A helical minibinder against an Aspergillus MYND-type protein

The surface that the binder covered on its target, a MYND-type domain-containing protein from Aspergillus, was made mostly of loops, with a short stretch of helix and a piece of strand. It mixed acidic side chains with aromatic and aliphatic ones. All structures here were computed, and each outcome is a predicted shift in binding that was not measured.

Target sequence: MPRNYALLADQSVFPCFLDLPGDYTCPQVGGGKYGCLLLEIISIERFTRLVLRTFDREDFPVTVAFYTGDQGNSLADDPKLKPGNTIAILFPRQHYFLDGTVGVRQEHYGYFKLFPAQLNVLFQLSDEMRSWPGKFATHKKCHGCGKKDKTLLRCAKCGVVAYCDKDCQKAGWEEKGHKKMCKVIADEGFRTLVMKPERMDPIADLSFRMLREAYEFGLRAL

Starting binder, 65 residues: GLEDLTPAERAKFGRQMSKALKGLRAAKDALDADPKPEDHQKEFISTIGIVANVIKDILKAAFRN

Predicted structure:
Amino acid sequence: MPRNYALLADQSVFPCFLDLPGDYTCPQVGGGKYGCLLLEIISIERFTRLVLRTFDREDFPVTVAFYTGDQGNSLADDPKLKPGNTIAILFPRQHYFLDGTVGVRQEHYGYFKLFPAQLNVLFQLSDEMRSWPGKFATHKKCHGCGKKDKTLLRCAKCGVVAYCDKDCQKAGWEEKGHKKMCKVIADEGFRTLVMKPERMDPIADLSFRMLREAYEFGLRAL
Amino acid sequence: GLEDLTPAERAKFGRQMSKALKGLRAAKDALDADPKPEDHQKEFISTIGIVANVIKDILKAAFRN
Repeated sequence: MPRNYALLADQSVFPCFLDLPGDYTCPQVGGGKYGCLLLEIISIERFTRLVLRTFDREDFPVTVAFYTGDQGNSLADDPKLKPGNTIAILFPRQHYFLDGTVGVRQEHYGYFKLFPAQLNVLFQLSDEMRSWPGKFATHKKCHGCGKKDKTLLRCAKCGVVAYCDKDCQKAGWEEKGHKKMCKVIADEGFRTLVMKPERMDPIADLSFRMLREAYEFGLRAL
Repeated sequence: GLEDLTPAERAKFGRQMSKALKGLRAAKDALDADPKPEDHQKEFISTIGIVANVIKDILKAAFRN
């Protein structure tokens, strides 16, 4: 039975780095393994190319190096590219770098998204979303106190959670964790990642795009 | 030393080492079955590097003081 939202804890879709295929493994038509790797950024380096030092969900260090045509320069100015934020990478493969580290060699800008939250915040939000009605229809219940039979005011920033009054809004913000989650819920890339694929340009129809892009990536790795 | 790792760390590193060794075994089997493709040789070398990085991370945690 399908969930209303993708579950980030589902490692068949969101694997850790060590579960990824290697650079030279022949691509397989995977029956549902899409391999979206979630990494929290520790530091950003810009010597000859953009390099991120990250860690995955198992706290394993992962180097992300950008081999785009501009060596990552257009990404380097993105305000979401900063320590503590998360990068999601589609079709990742394990790469062994000449400096002895391991990680992901990024060839294209269309294969990843940045999210404005720490990795643990994304997992906490995903767990909370298990109980949410579809299409982010969470506004029928006060996020602060849980009451349903009241006039509710939606959060002005994200438009998703709703509150009875200012006191409930303060409780939701400070006690129910909305302060950390509001920006993520408002982020269209995150909504796309967790909602139905047919609505999404970068991640929509993930299985079809993943198969085609994995085939093309495998040919270039040769 | 290694005795200083917490139970949670031991469980994590155990899973990580098991995954890395599984990858190394698969790469070795592919290389043994068909050594002509240069890709099998490169993959085997890369999986050795993966195992080395898991070991390095374990040692860093075990000797963090």

The binder's first helix faced the target's Leu18, Asp19, Glu58 and Asp59, while its second ran past Tyr24, Phe60, Pro61 and Val102. Each mutant carried one substitution and was compared with the parent sequence, meaning the best design up to that point.

The first mutant changed Asn53 to Ser in the binder's second helix. The asparagine had hydrogen-bonded to the backbone of target Gly100 and rested against Val102. Predicted binding was weaker. Serine still touched Val102 but lost the hydrogen bond, probably because it was too short to reach.

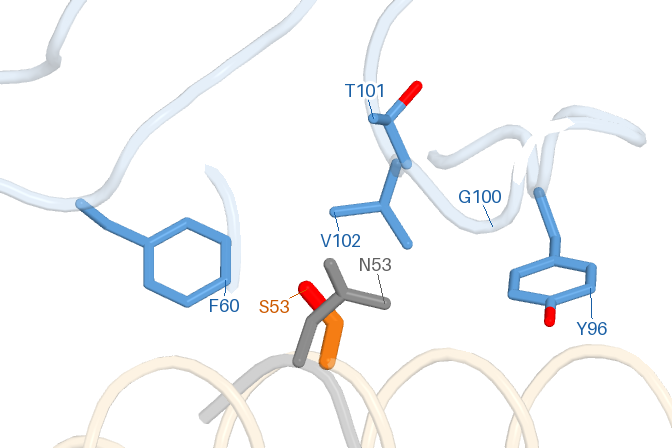
Asn53 to Ser near target Gly100 and Val102, with the old side chain in gray, the new one in orange and target residues in blue. In every panel, a dashed line is a polar contact in that particular model; the description keeps to bonds found in a majority of the models.

In the first helix, Lys12 to Asn replaced a residue that formed a salt bridge with target Asp59. This was predicted to impair binding. Asparagine turned to target Glu58 and hydrogen-bonded to its backbone. Nearby, binder Arg15 lost its salt bridge to Glu58, binder Lys19 gained one, and binder Gln16 met target Phe60. The rearrangement apparently did not make up for leaving Asp59 unpaired.

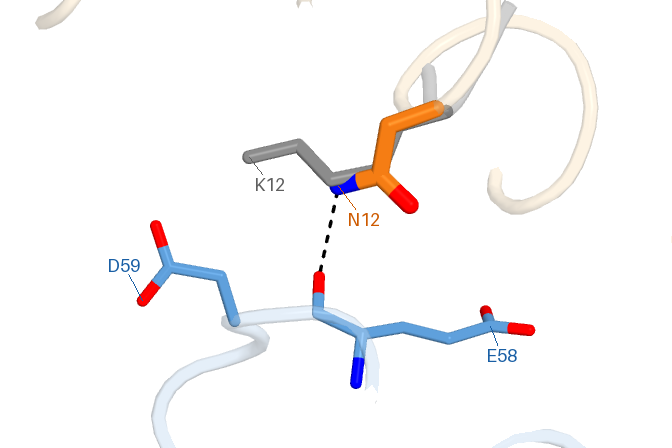
Lys12 to Asn beside target Glu58 and Asp59.

Lys12 to Pro altered the same partner of target Asp59. Predicted affinity decreased sharply, and the model could not place the binder reliably. Proline has neither a charge nor a backbone NH, so it may have disturbed the helix as well as removing the salt bridge.

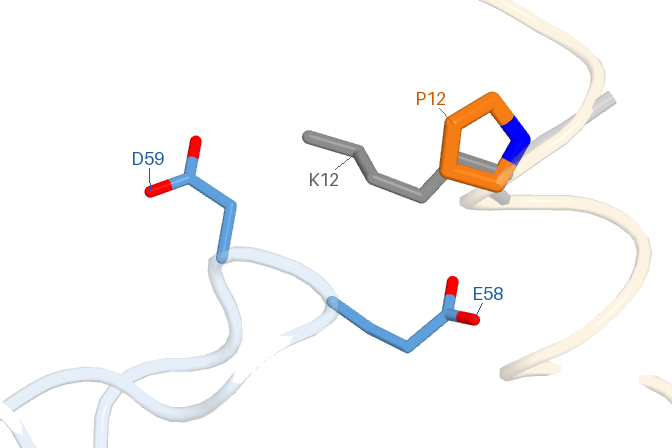
Lys12 to Pro, laid onto the parent's pose, beside target Glu58 and Asp59.

One turn along, Gln16 to Gly removed a side chain that lay against target Leu18 and hydrogen-bonded to the backbone of Glu58. By the model, this mutant was much less likely to bind, and its position on the target was uncertain. Glycine could presumably replace neither interaction, and it also tends to loosen helices.

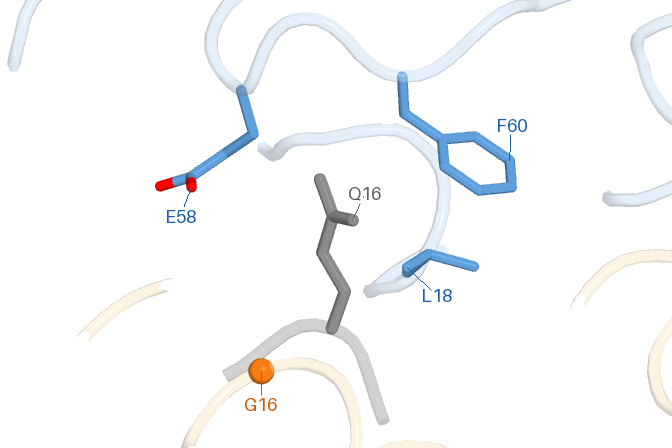
Gln16 to Gly, laid onto the parent's pose, with target Leu18, Glu58 and Phe60.

Lys42 to Met changed a second-helix residue that leaned on target Tyr24. Predicted binding was improved. Methionine touched the same tyrosine, so the contacts alone did not explain the gain, although its polarizable sulfur may suit an aromatic ring. This mutant became the parent sequence.

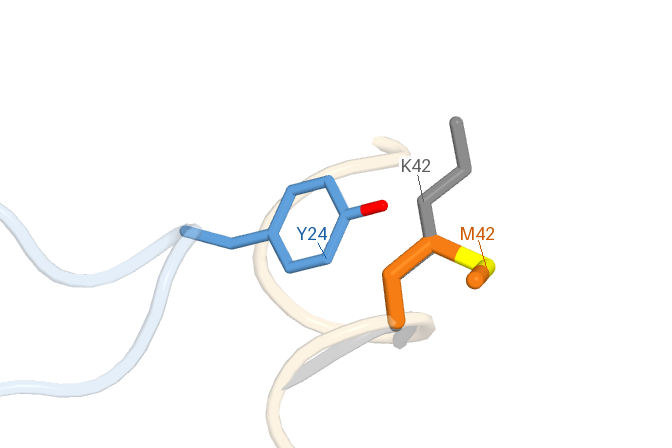
Lys42 to Met against target Tyr24.

Next door, the binder's Glu43 touched target Tyr24 and hydrogen-bonded to both that residue's backbone and Thr25. With Glu43 to Ile, predicted affinity decreased. Isoleucine stayed against Tyr24 but could not hydrogen-bond, which suggested that nonpolar contact was not enough on this loop.

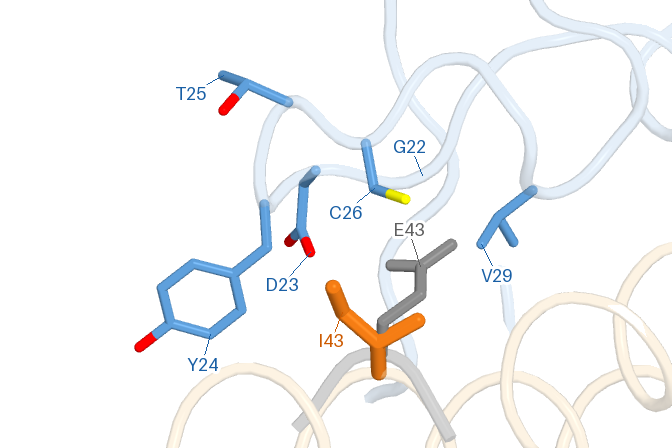
Glu43 to Ile along the target loop containing Tyr24 and Thr25.

Glu43 to Phe put an aromatic ring in place of the same hydrogen bonds to target Tyr24 and Thr25. Predicted binding was far weaker. The ring lay against target Thr25, Val29 and Gly30, probably giving up both the polar anchor and the contact with Tyr24 for a poorer fit.

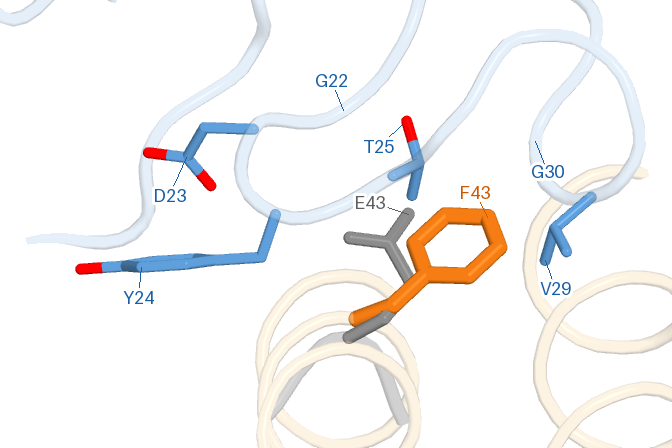
Glu43 to Phe with target Tyr24, Thr25, Val29 and Gly30.

Arg25 to Lys, in the binder's first helix, changed a residue with no persistent contact with the target. Predicted binding was essentially unchanged. Lysine made no lasting contact either, as might be expected of a like-charged swap away from the interface. The parent sequence kept its arginine.

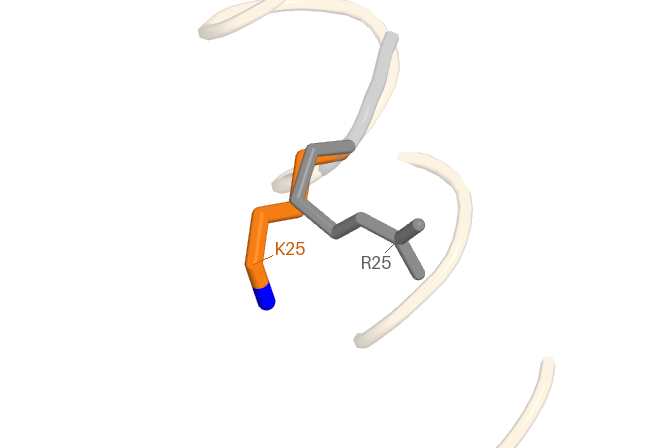
Arg25 to Lys, with no target residue close enough to be drawn.

Lys19 to His involved a first-helix residue that touched target Cys16, Leu18 and Asp19 and formed a salt bridge with that aspartate. The substitution was predicted to impair binding severely. Histidine remained against Leu18 and Asp19 but lost Cys16 and the salt bridge. Being shorter and mostly uncharged, it was probably a poor partner for the carboxylate.

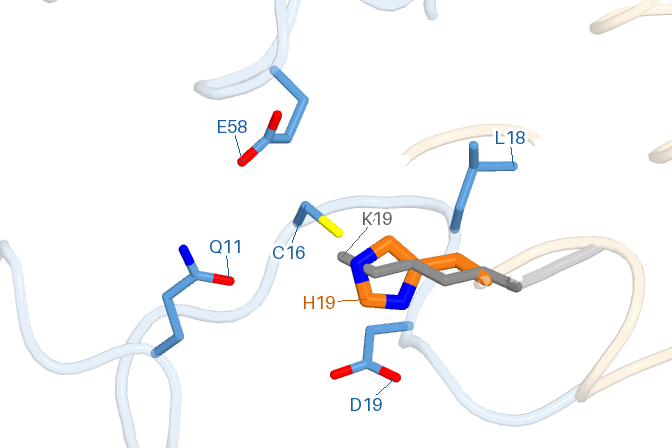
Lys19 to His near target Cys16, Leu18 and Asp19.

Lys19 to Tyr offered a larger ring in place of the same salt bridge to target Asp19. Predicted affinity fell steeply, and no dependable bound arrangement emerged. Together, the histidine and tyrosine mutants suggested that this site needed a flexible, positively charged side chain.

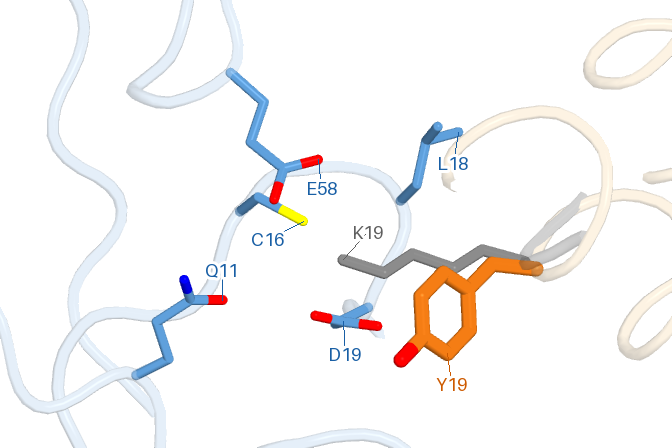
Lys19 to Tyr, laid onto the parent's pose, near target Cys16, Leu18 and Asp19.

Glu43 to Gln returned to the binder residue that hydrogen-bonded to target Tyr24 and Thr25. Predicted binding was stronger. Glutamine kept the bond to the Tyr24 backbone, which isoleucine and phenylalanine had lost, and touched Thr25 without bonding to it. A neutral amide may have been easier to bury than a carboxylate, especially near target Asp23. Gln43 joined Met42 in the parent sequence.

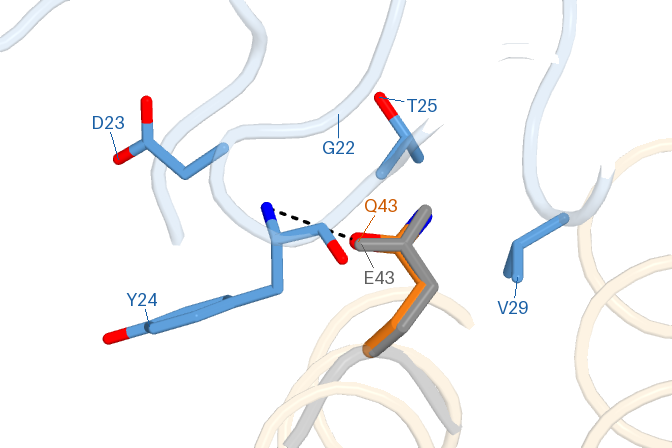
Glu43 to Gln beside target Asp23, Tyr24 and Thr25.

Ser46 to Arg enlarged a second-helix residue that only grazed target Tyr24 and Tyr96. The model made this mutant far less likely to bind. Arginine reached target Gly22, Gln94 and Tyr96 and formed a salt bridge with Asp23, while binder Ile45 met Tyr96. However, binder Gln43 lost its hold on the Tyr24 backbone and Thr25, and binder Asn53 lost a contact it had in the parent with target Thr101. The bulky side chain probably shifted the helix, costing more than its new contacts returned.

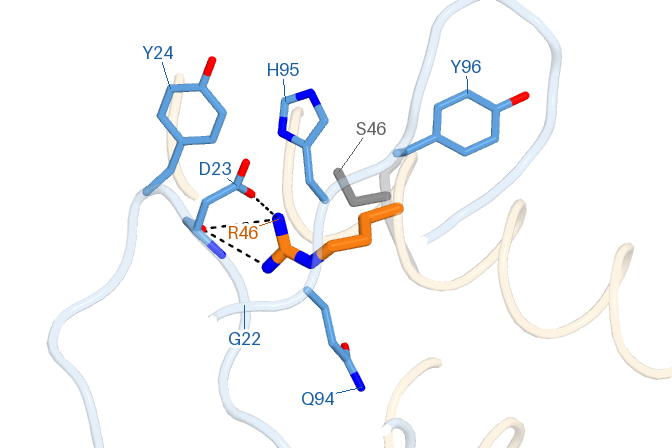
Ser46 to Arg among target Gly22, Asp23, Tyr24, Gln94 and Tyr96.

Met42 to Arg revisited the binder side chain resting on target Tyr24. Predicted affinity stayed about the same, and arginine kept that contact. Since a positive charge was tolerated, methionine's advantage over lysine was unlikely to be a matter of charge alone. Sulfur and a flat guanidinium group may both sit well against a ring. Met42 was retained.

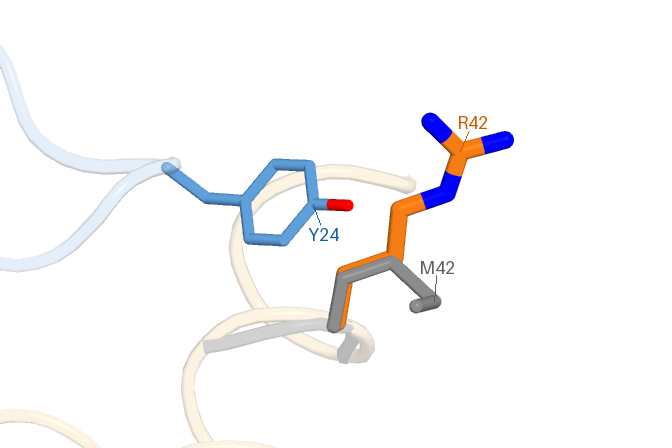
Met42 to Arg against target Tyr24.

Gln43 to Tyr replaced the amide that bonded to the backbone of target Tyr24 and touched Thr25. Predicted binding was reduced. The new tyrosine only brushed Tyr24, and its hydroxyl did not restore the hydrogen bond, which again pointed to that bond as the useful feature here.

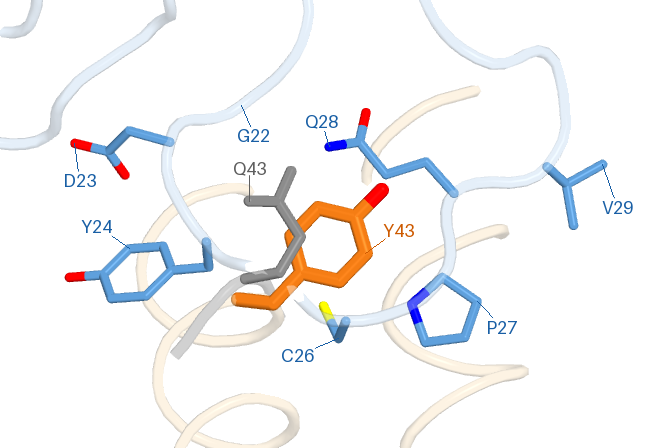
Gln43 to Tyr near target Tyr24, Pro27, Gln28 and Val29.

Farther along the second helix, Asp57 to Gln changed a residue that touched target Pro61. It was predicted to improve binding. Glutamine reached target Phe60 as well as Pro61, while binder Gln43 gained contact with Tyr24 and binder Asn53 lost contact with Thr101. The longer, neutral side chain probably suited this nonpolar patch better, and it removed a negative charge near target Asp59. The substitution was kept.

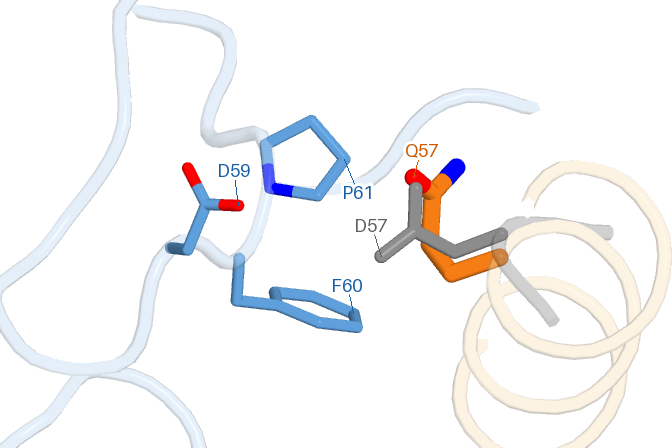
Asp57 to Gln beside target Asp59, Phe60 and Pro61.

The best design overall combined Lys42 to Met, Glu43 to Gln and Asp57 to Gln. Its predicted binding was much stronger than that of the starting binder, and its interface was modelled with confidence.

Final binder: GLEDLTPAERAKFGRQMSKALKGLRAAKDALDADPKPEDHQMQFISTIGIVANVIKQILKAAFRN

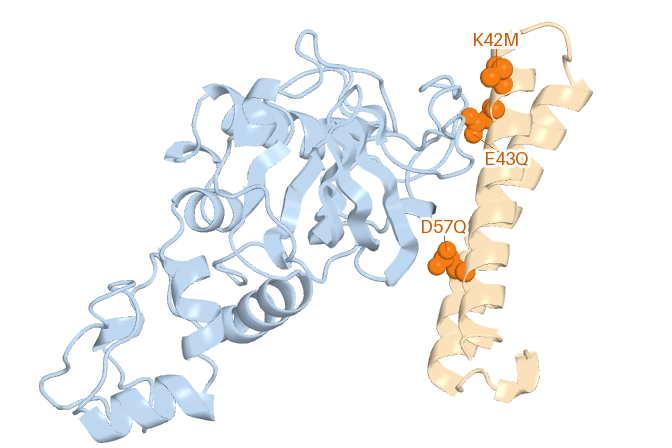
The final complex, with the target in pale blue, the binder in pale orange and side chains that differ from the start as orange spheres.

On the binder's first helix, the predictions favored positive charges facing the target's acids: Lys12 for Asp59 and Lys19 for Asp19, with the untested Arg15 pairing with Glu58. Between them, Gln16 supplied contact with target Leu18 and a hydrogen bond to the Glu58 backbone.

On the second helix, they favored methionine or arginine at position 42 against target Tyr24, and neutral amides long enough to reach their partners: Gln43 for the Tyr24 backbone, Asn53 for the Gly100 backbone, and Gln57 for Phe60 and Pro61. Binder Ile50 and Val54, never varied, provided nonpolar contact with target Gln94, Val102, Leu18 and Phe60. The predictions argued against asparagine or proline at binder position 12, glycine at 16, rings at 19, nonpolar or aromatic residues at 43, a side chain as large as arginine at 46, and one as short as serine at 53.